Biochemist: The target is a bacterial DUF488 domain-containing protein.

Target sequence: MRFYTIGVYGSTEQSFFDKLKENKIDTFCDIRQRRGVRGKKYAYVNSLYLQKKLKECGIRYLYVPNLAPTSEIRNIQKKTDKKDNISKSNRVQISKDFELEYKNKVLSTFDFDSFITNLETSSAATNVVLFCVEETAEACHRSIVANALHLKYNNFIKNL

Starting binder sequence: NIYEDNNENITFDEEEDFIAEFESTEEIDGKEVKFIQELVRKDGKAYLAVFILVDGKLTQYYAEITEEQLAYLLANPDISLDDLLAIMQ

The predicted pose of the binder on its target:
Amino acid sequence: MRFYTIGVYGSTEQSFFDKLKENKIDTFCDIRQRRGVRGKKYAYVNSLYLQKKLKECGIRYLYVPNLAPTSEIRNIQKKTDKKDNISKSNRVQISKDFELEYKNKVLSTFDFDSFITNLETSSAATNVVLFCVEETAEACHRSIVANALHLKYNNFIKNL
Amino acid sequence: NIYEDNNENITFDEEEDFIAEFESTEEIDGKEVKFIQELVRKDGKAYLAVFILVDGKLTQYYAEITEEQLAYLLANPDISLDDLLAIMQ
Repeated sequence: MRFYTIGVYGSTEQSFFDKLKENKIDTFCDIRQRRGVRGKKYAYVNSLYLQKKLKECGIRYLYVPNLAPTSEIRNIQKKTDKKDNISKSNRVQISKDFELEYKNKVLSTFDFDSFITNLETSSAATNVVLFCVEETAEACHRSIVANALHLKYNNFIKNL
Repeated sequence: NIYEDNNENITFDEEEDFIAEFESTEEIDGKEVKFIQELVRKDGKAYLAVFILVDGKLTQYYAEITEEQLAYLLANPDISLDDLLAIMQ
């Protein structure tokens, strides 16, 4: 099983879905806390439209809320960004405090073995992408998840 | 085109504190209608965002709600779309 990560900031609708198709993604794991997207620019990843579009592409959508950061964890990064005068769209790296809290509160209780088993048995997943919105994987918890999967299972990882 | 232009009145997502999100599907006049309600807090006030997908078109609404309305929505995640939109009027 191969894991990928993808973000949306800096993309277009065409470039975002072309990346999924080019890498033969069959399963799309949405790991966001908040899946509604307001405004026009990135509306193609509003979960309602996104689910419809992925179905048209033959890609299974899977919501994984147990991998989403909590509001408390998100507030850690909001405080750091505000202190450093950085917007979410301009962030290049998550803070060490965010990473520590995310690992301790979210990953420590996440059943990776059940997640992998469900992907293998229930969906026959081969090429799985982890999604959150930030432009780079390092600006997002998806990089922490991807690294944890690689350390545990020694599987292929690629940031798209 | 993903959106109808008439609902571009959107505030800053980054300043909102997430409370809850519920996804629902209804059949209205023979058509599948999917919608999401999101409950958030900003500057001590409660807000409701509603996203509706019908015939491939995504419509969005955003309105301040009362604390009584927030409590009602949290207790009734299976609210109908008509009742949900009535809260926003």

All structures and changes in binding here are predictions, not measurements.

The first step is I10S/F12I/S24G. In a binder loop, I10 rests against target R38 and F12 grazes it, while S24 in strand 1 has no lasting contact. Does binding survive intact?

Structural biologist: Yes, predicted binding is about the same. Binder S10 only brushes the target, and I12 and G24 make no stable contact, so the lost packing seems dispensable. The starting design remains the parent, on which the next step builds.

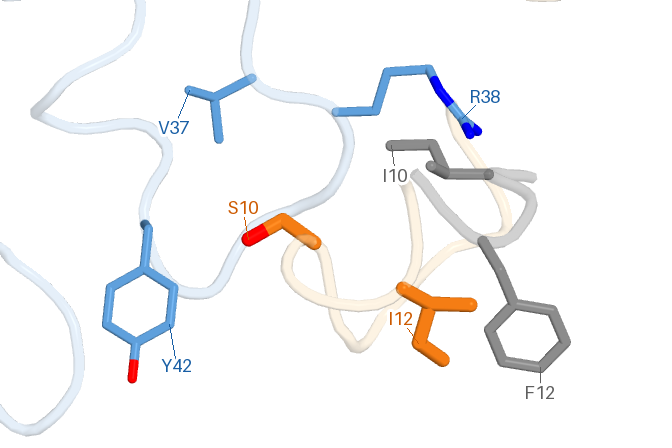
F12I and I10S near target V37, R38 and Y42, with the old binder overlaid on the new pose, old side chains gray, new ones orange and target residues blue. Throughout, dashed lines are the polar contacts of just the one model drawn; a bond that most other predictions lack is treated as absent in the text.

Biochemist: Binder loop residue E16 forms salt bridges with target R34 and R38, and Q60 in strand 4 touches target R38 and hydrogen-bonds to the G39 backbone. What does E16Q/Q60W do to the interaction?

Structural biologist: It loosens the modelled interaction. Binder Q16 hydrogen-bonds to target R34 but forms neither salt bridge, and W60 lies against target R38 and G39 without the hydrogen bond. Either polar loss could be responsible.

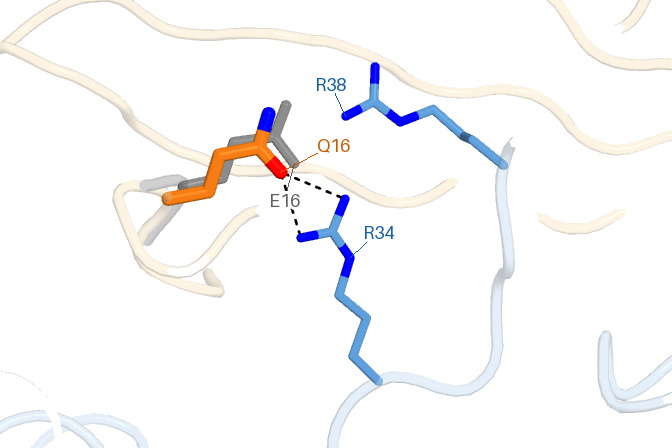
E16Q beside target R34 and R38.

Biochemist: In strand 2, binder E38 pairs with target R34 and bonds to the G36 backbone. In strand 3, L53 contacts target L48 and K52. Is the binder weaker or stronger with E38R/L53M?

Structural biologist: Much weaker, by prediction. The new arginine sits near target R34, and binder E16 and E21 lose their bridges to target R34 and R35, respectively. Since M53 still meets target L48, charge repulsion is the likelier cause.

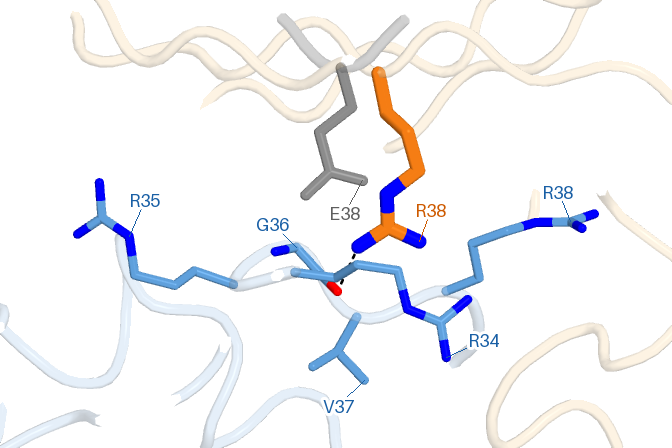
Binder E38R against target R34 through R38.

Biochemist: Binder loop residue E8 skims target G39, F51 in strand 3 covers target G36, V37 and R38, and Y62 in strand 4 leans on that arginine. If E8T/F51L/Y62L were the only difference from the parent, would binding remain the same?

Structural biologist: Yes, it is expected to stay roughly level, and the parent is kept. Binder T8 loses touch and L62 only grazes target R38, but L51 still covers target G36 and R38. Neither aromatic ring appears essential.

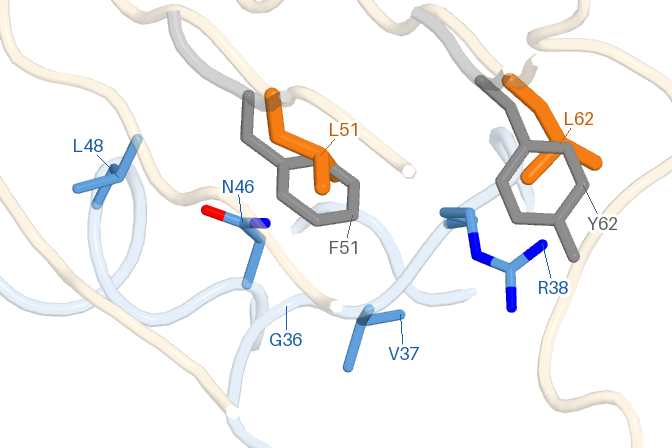
F51L and Y62L with target G36, V37, R38, N46 and L48.

Biochemist: Binder loop residue E14 contacts target K88. F18 in strand 1 lies on target Q33 and R34, its backbone bonded to S71, and L58 in strand 4 meets target N46 and L48. Does E14G/F18Y/L58A reduce affinity?

Structural biologist: Yes, predicted affinity falls sharply, and the pose shifts. Binder G14 gains a backbone bond to target R74, but Y18 loses the one to target S71, and A58 falls out of contact. Alanine is probably too short, though its share cannot be separated.

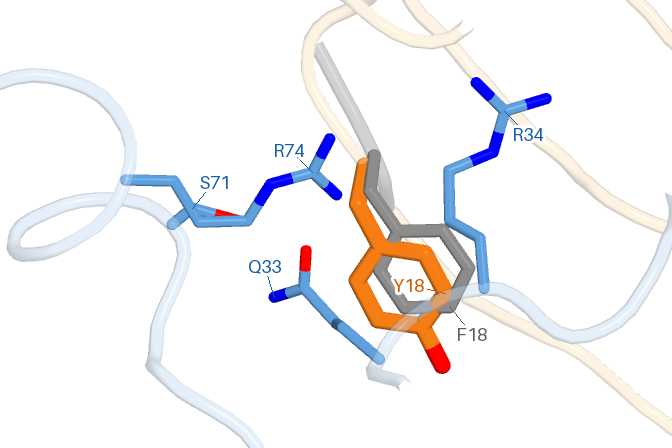
F18Y among target Q33, R34, S71 and R74.

Biochemist: In the binder loop, T11 and E15 have no settled contact, and F12 just brushes target R38. Does binding survive T11E/F12I/E15D intact?

Structural biologist: Yes, and it is predicted to improve, making this the new parent. Binder E11 hydrogen-bonds to target S87 and S89. I12 nestles among target Y9, V37, Y42 and V133, with a backbone bond to Y9, while D15 stays free. Binder D5 and D13 gain bridges to target R38 and R74, respectively. F12I found no such site in the first step, so its hydrophobic fit may depend on its neighbours.

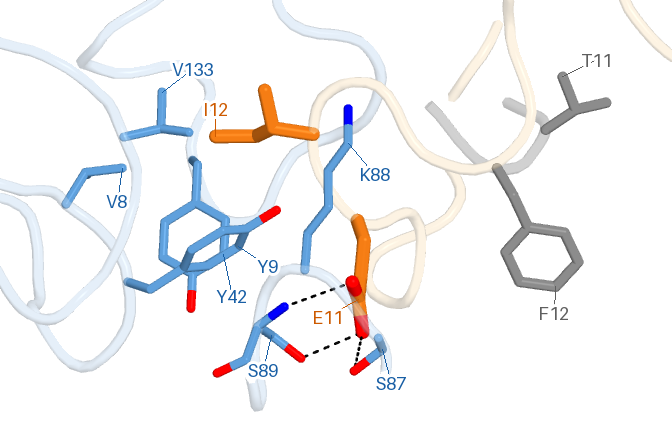
F12I and T11E near target Y9, Y42, S87, S89 and V133, with the old binder overlaid on the new pose.

Biochemist: Binder E11 now holds target S87 and S89, and F18 still lies on target Q33 and R34. What does E11Q/F18M do to the interaction?

Structural biologist: It loosens it in the prediction. Binder M18 keeps the phenylalanine's contacts, but Q11 leaves the serines, and I12 loses target Y42 and its bond to Y9. That suggests a neutral amide secures the loop less well than a carboxylate.

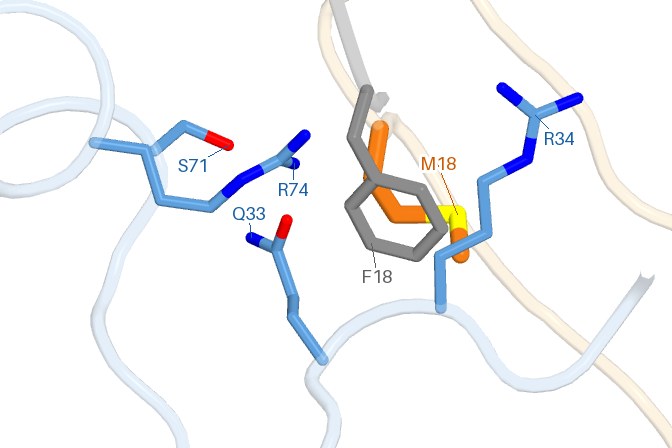
F18M among target Q33, R34, S71 and R74.

Biochemist: Binder D13 bridges from the loop to target R34, R74 and K88. In strand 1, F18 covers target Q33 and R34, and E23 engages target R35, L48 and Q51. Weaker or stronger with D13T/F18R/E23Q?

Structural biologist: Far weaker, as modelled. Binder R18 keeps the packing and adds hydrogen bonds to target Q33 and Y63, but T13 and Q23 hardly reach the target. Removing acids while adding a positive charge probably suits this basic surface poorly.

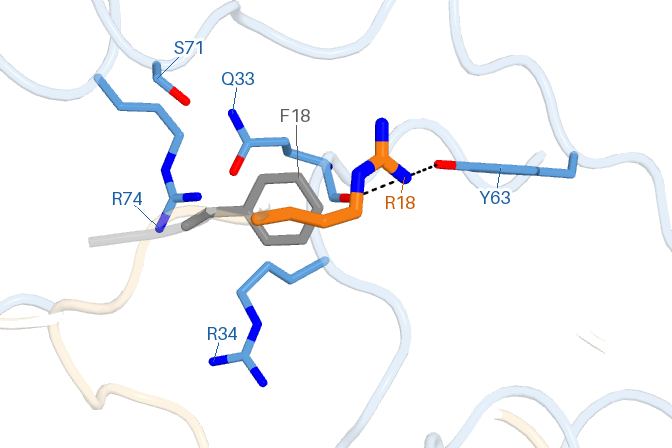
F18R with target Q33, R34, Y63, S71 and R74.

Biochemist: Binder loop residue N6 touches target K40, E11 bonds to the target serines, and Y62 leans on target R38. With N6W/E11I/Y62E as the only difference, would binding remain the same?

Structural biologist: No, computed binding decreases. Binder W6 meets target R38 and G39, and E62 pairs with that arginine, but I11 detaches and D13 loses its bridge to target R34. Isoleucine's side chain cannot hydrogen-bond, which may outweigh the added salt bridge.

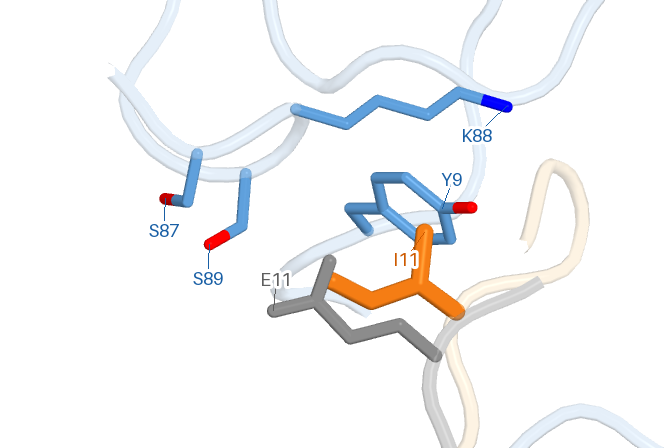
E11I near target Y9, S87, K88 and S89.

Biochemist: Binder loop residue D5 pairs with target R38, E23 pairs with target R35, and K34 in strand 2 skims target L48. Does D5T/E23I/K34Y reduce affinity?

Structural biologist: Yes, it reduces predicted affinity. Binder Y34 settles against target L48, but T5 and I23 cannot form salt bridges, and I12 loses part of its site. The extra packing apparently fails to compensate.

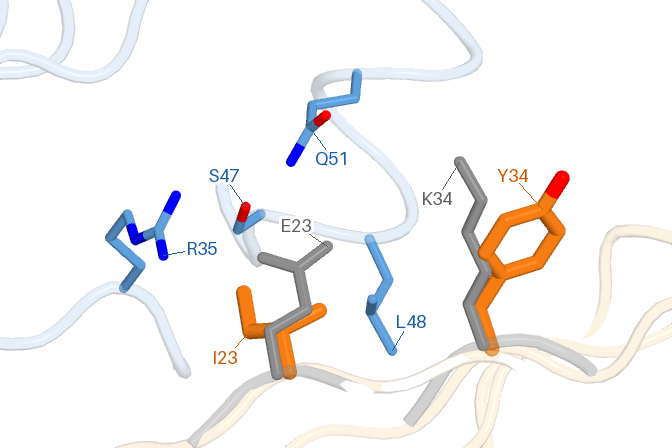
E23I and K34Y beside target R35, S47, L48 and Q51.

Biochemist: Along the binder loop, E11 holds the target serines, E14 grazes target K88, and E16 bridges target R34 and R38. Does binding survive E11L/E14D/E16Y intact?

Structural biologist: No, it is predicted to weaken greatly. Binder D14 gains a backbone bond to target K78, but L11 and Y16 make only glancing contact. Losing the serine bonds and the arginine bridges together probably unseats the loop.

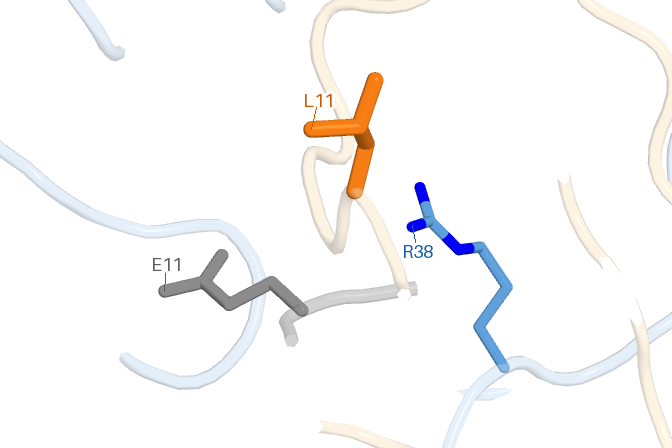
E11L near target R38, with the old binder overlaid on the new pose.

Biochemist: Binder D5 pairs with target R38, while F35 in strand 2 scarcely reaches target L48. What does D5V/F35Y do to the interaction?

Structural biologist: It loosens the computed interaction. Binder Y35 is just as peripheral, V5 has no lasting contact, and I12 slips from target Y9 and Y42. The aspartate may help position the loop.

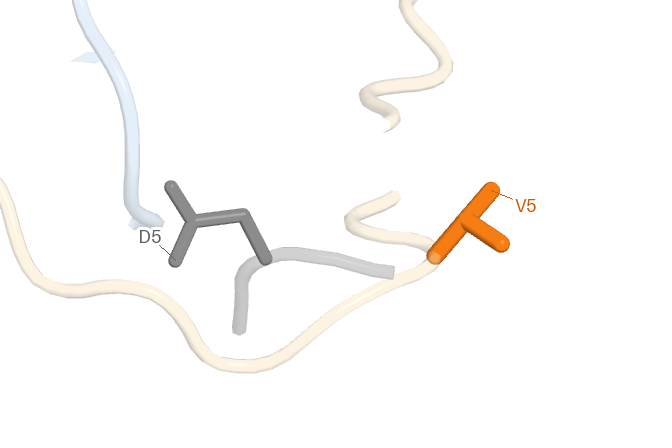
D5V with the old binder overlaid on the new pose and no target residue close enough to draw.

Biochemist: Besides that D5 bridge, binder E21 in strand 1 pairs with target R35 and bonds to the R35 and G36 backbone. Binder loop residue G56 brushes target Y49 and K52. Weaker or stronger with D5Q/E21Q/G56I?

Structural biologist: Weaker, by prediction. Binder Q21 hydrogen-bonds to target Q33, R35 and Y63, and I56 meets target K52, but Q5 disengages. Both salt bridges disappear, suggesting again that neutral contacts replace them poorly.

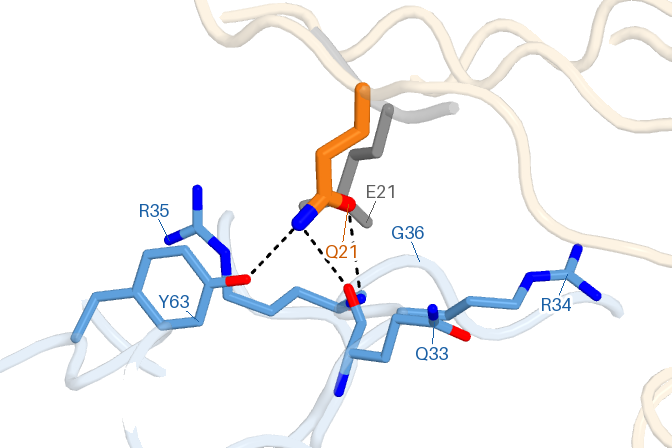
E21Q with target Q33, R34, R35, G36 and Y63.

Biochemist: Binder I10 rests on target R38, E11 holds the serines, and I12 fills the site around target Y9 and Y42. If only I10H/E11I/I12L differed from the parent, would binding remain the same?

Structural biologist: No, it is expected to decrease. Binder H10 and I11 make no stable contact, and L12 lies on target R38 instead. Leucine may fit the site less well, or losing E11 may displace it.

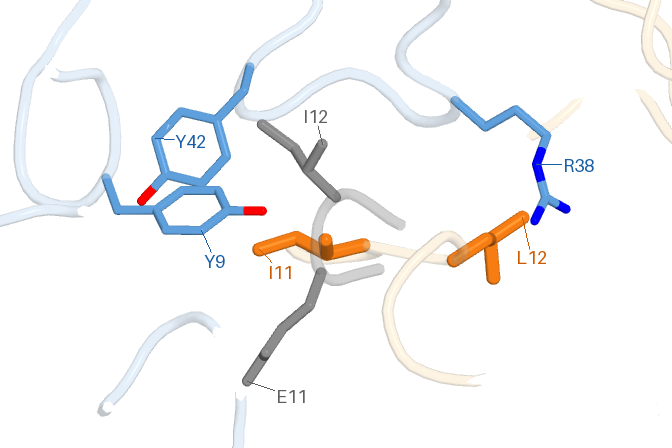
I12L and E11I near target Y9, R38 and Y42, with the old binder overlaid on the new pose.

Biochemist: Binder D13 and E38 both pair with target R34. The first also bridges target R74 and K88, and the second bonds to the target's R35 and G36 backbone. Does D13W/E38W reduce affinity?

Structural biologist: Yes, modelled affinity drops steeply. Both tryptophans lie against target R38, the acids' salt bridges vanish, and binder E11 and I12 lose some contacts. Bulk seems unable to replace charge here.

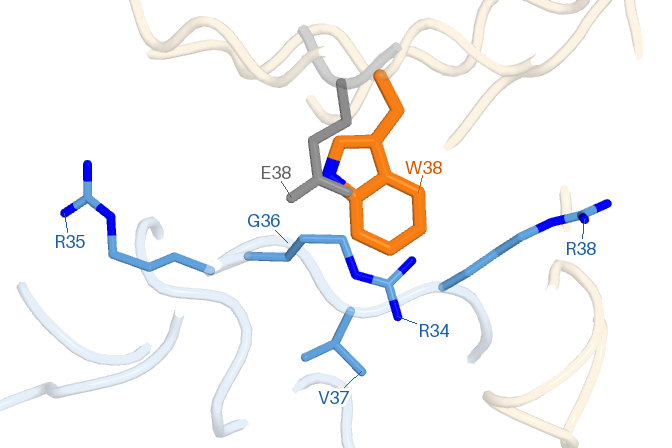
Binder E38W against target R34 through R38.

Biochemist: Binder I10 rests on target R38, and I36 in strand 2 contacts target L48. Does binding survive I10S/I36L intact?

Structural biologist: Yes, and predicted binding improves, so this becomes the parent. Binder S10 has no persistent contact, and L36 still meets target L48. The contacts do not explain the gain, and neither substitution is tested alone.

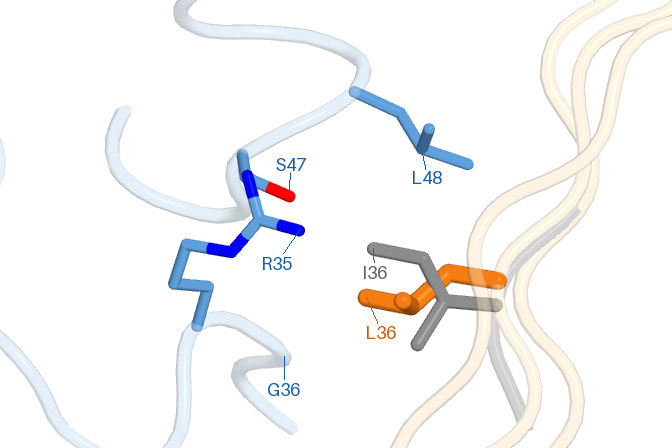
I36L beside target R35, G36, S47 and L48.

Biochemist: Which design is best overall?

Structural biologist: The one carrying I10S/T11E/F12I/E15D/I36L. It is predicted to bind better than the start, and its interface is modelled with confidence.

Final binder sequence: NIYEDNNENSEIDEDEDFIAEFESTEEIDGKEVKFLQELVRKDGKAYLAVFILVDGKLTQYYAEITEEQLAYLLANPDISLDDLLAIMQ

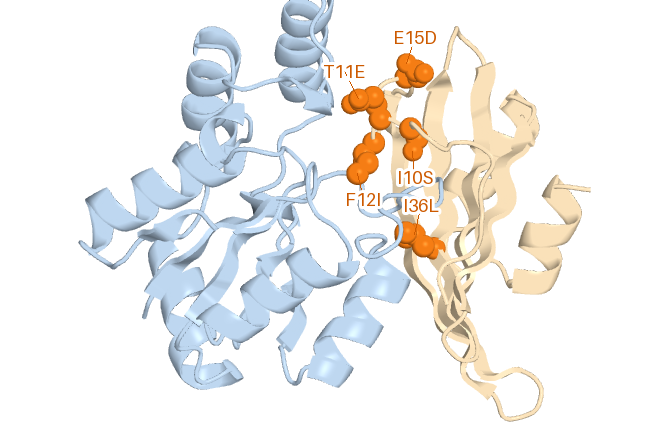
The whole final complex, with the target pale blue, the binder pale orange and side chains that differ from the start as orange spheres.

Biochemist: What does this target want from a binder?

Structural biologist: The predictions favor acids facing its basic surface, especially target R34, R35 and R38. Binder D13, E16, E21, E23 and E38 supply them, while D17 pairs with target K78. In the loop, they favor glutamate at binder position 11 to hydrogen-bond with target S89, alongside isoleucine at 12 to fit among target Y9, V37, Y42 and V133.

Hydrophobic side chains complete the interface: binder L36, L53 and L58 surround target L48, F18 covers target Q33 and R34, and F51 lies over target G36 through R38. Binder Q60 adds a hydrogen bond to the target G39 backbone. Positions 10, 51 and 62 appear to tolerate smaller residues.

Because the substitutions come in groups, individual roles remain inferences. Still, the predictions argue against placing positive charge near target R34, trimming binder L58, or trading the acids at binder positions 5, 11, 13, 16, 21, 23 and 38 for neutral side chains.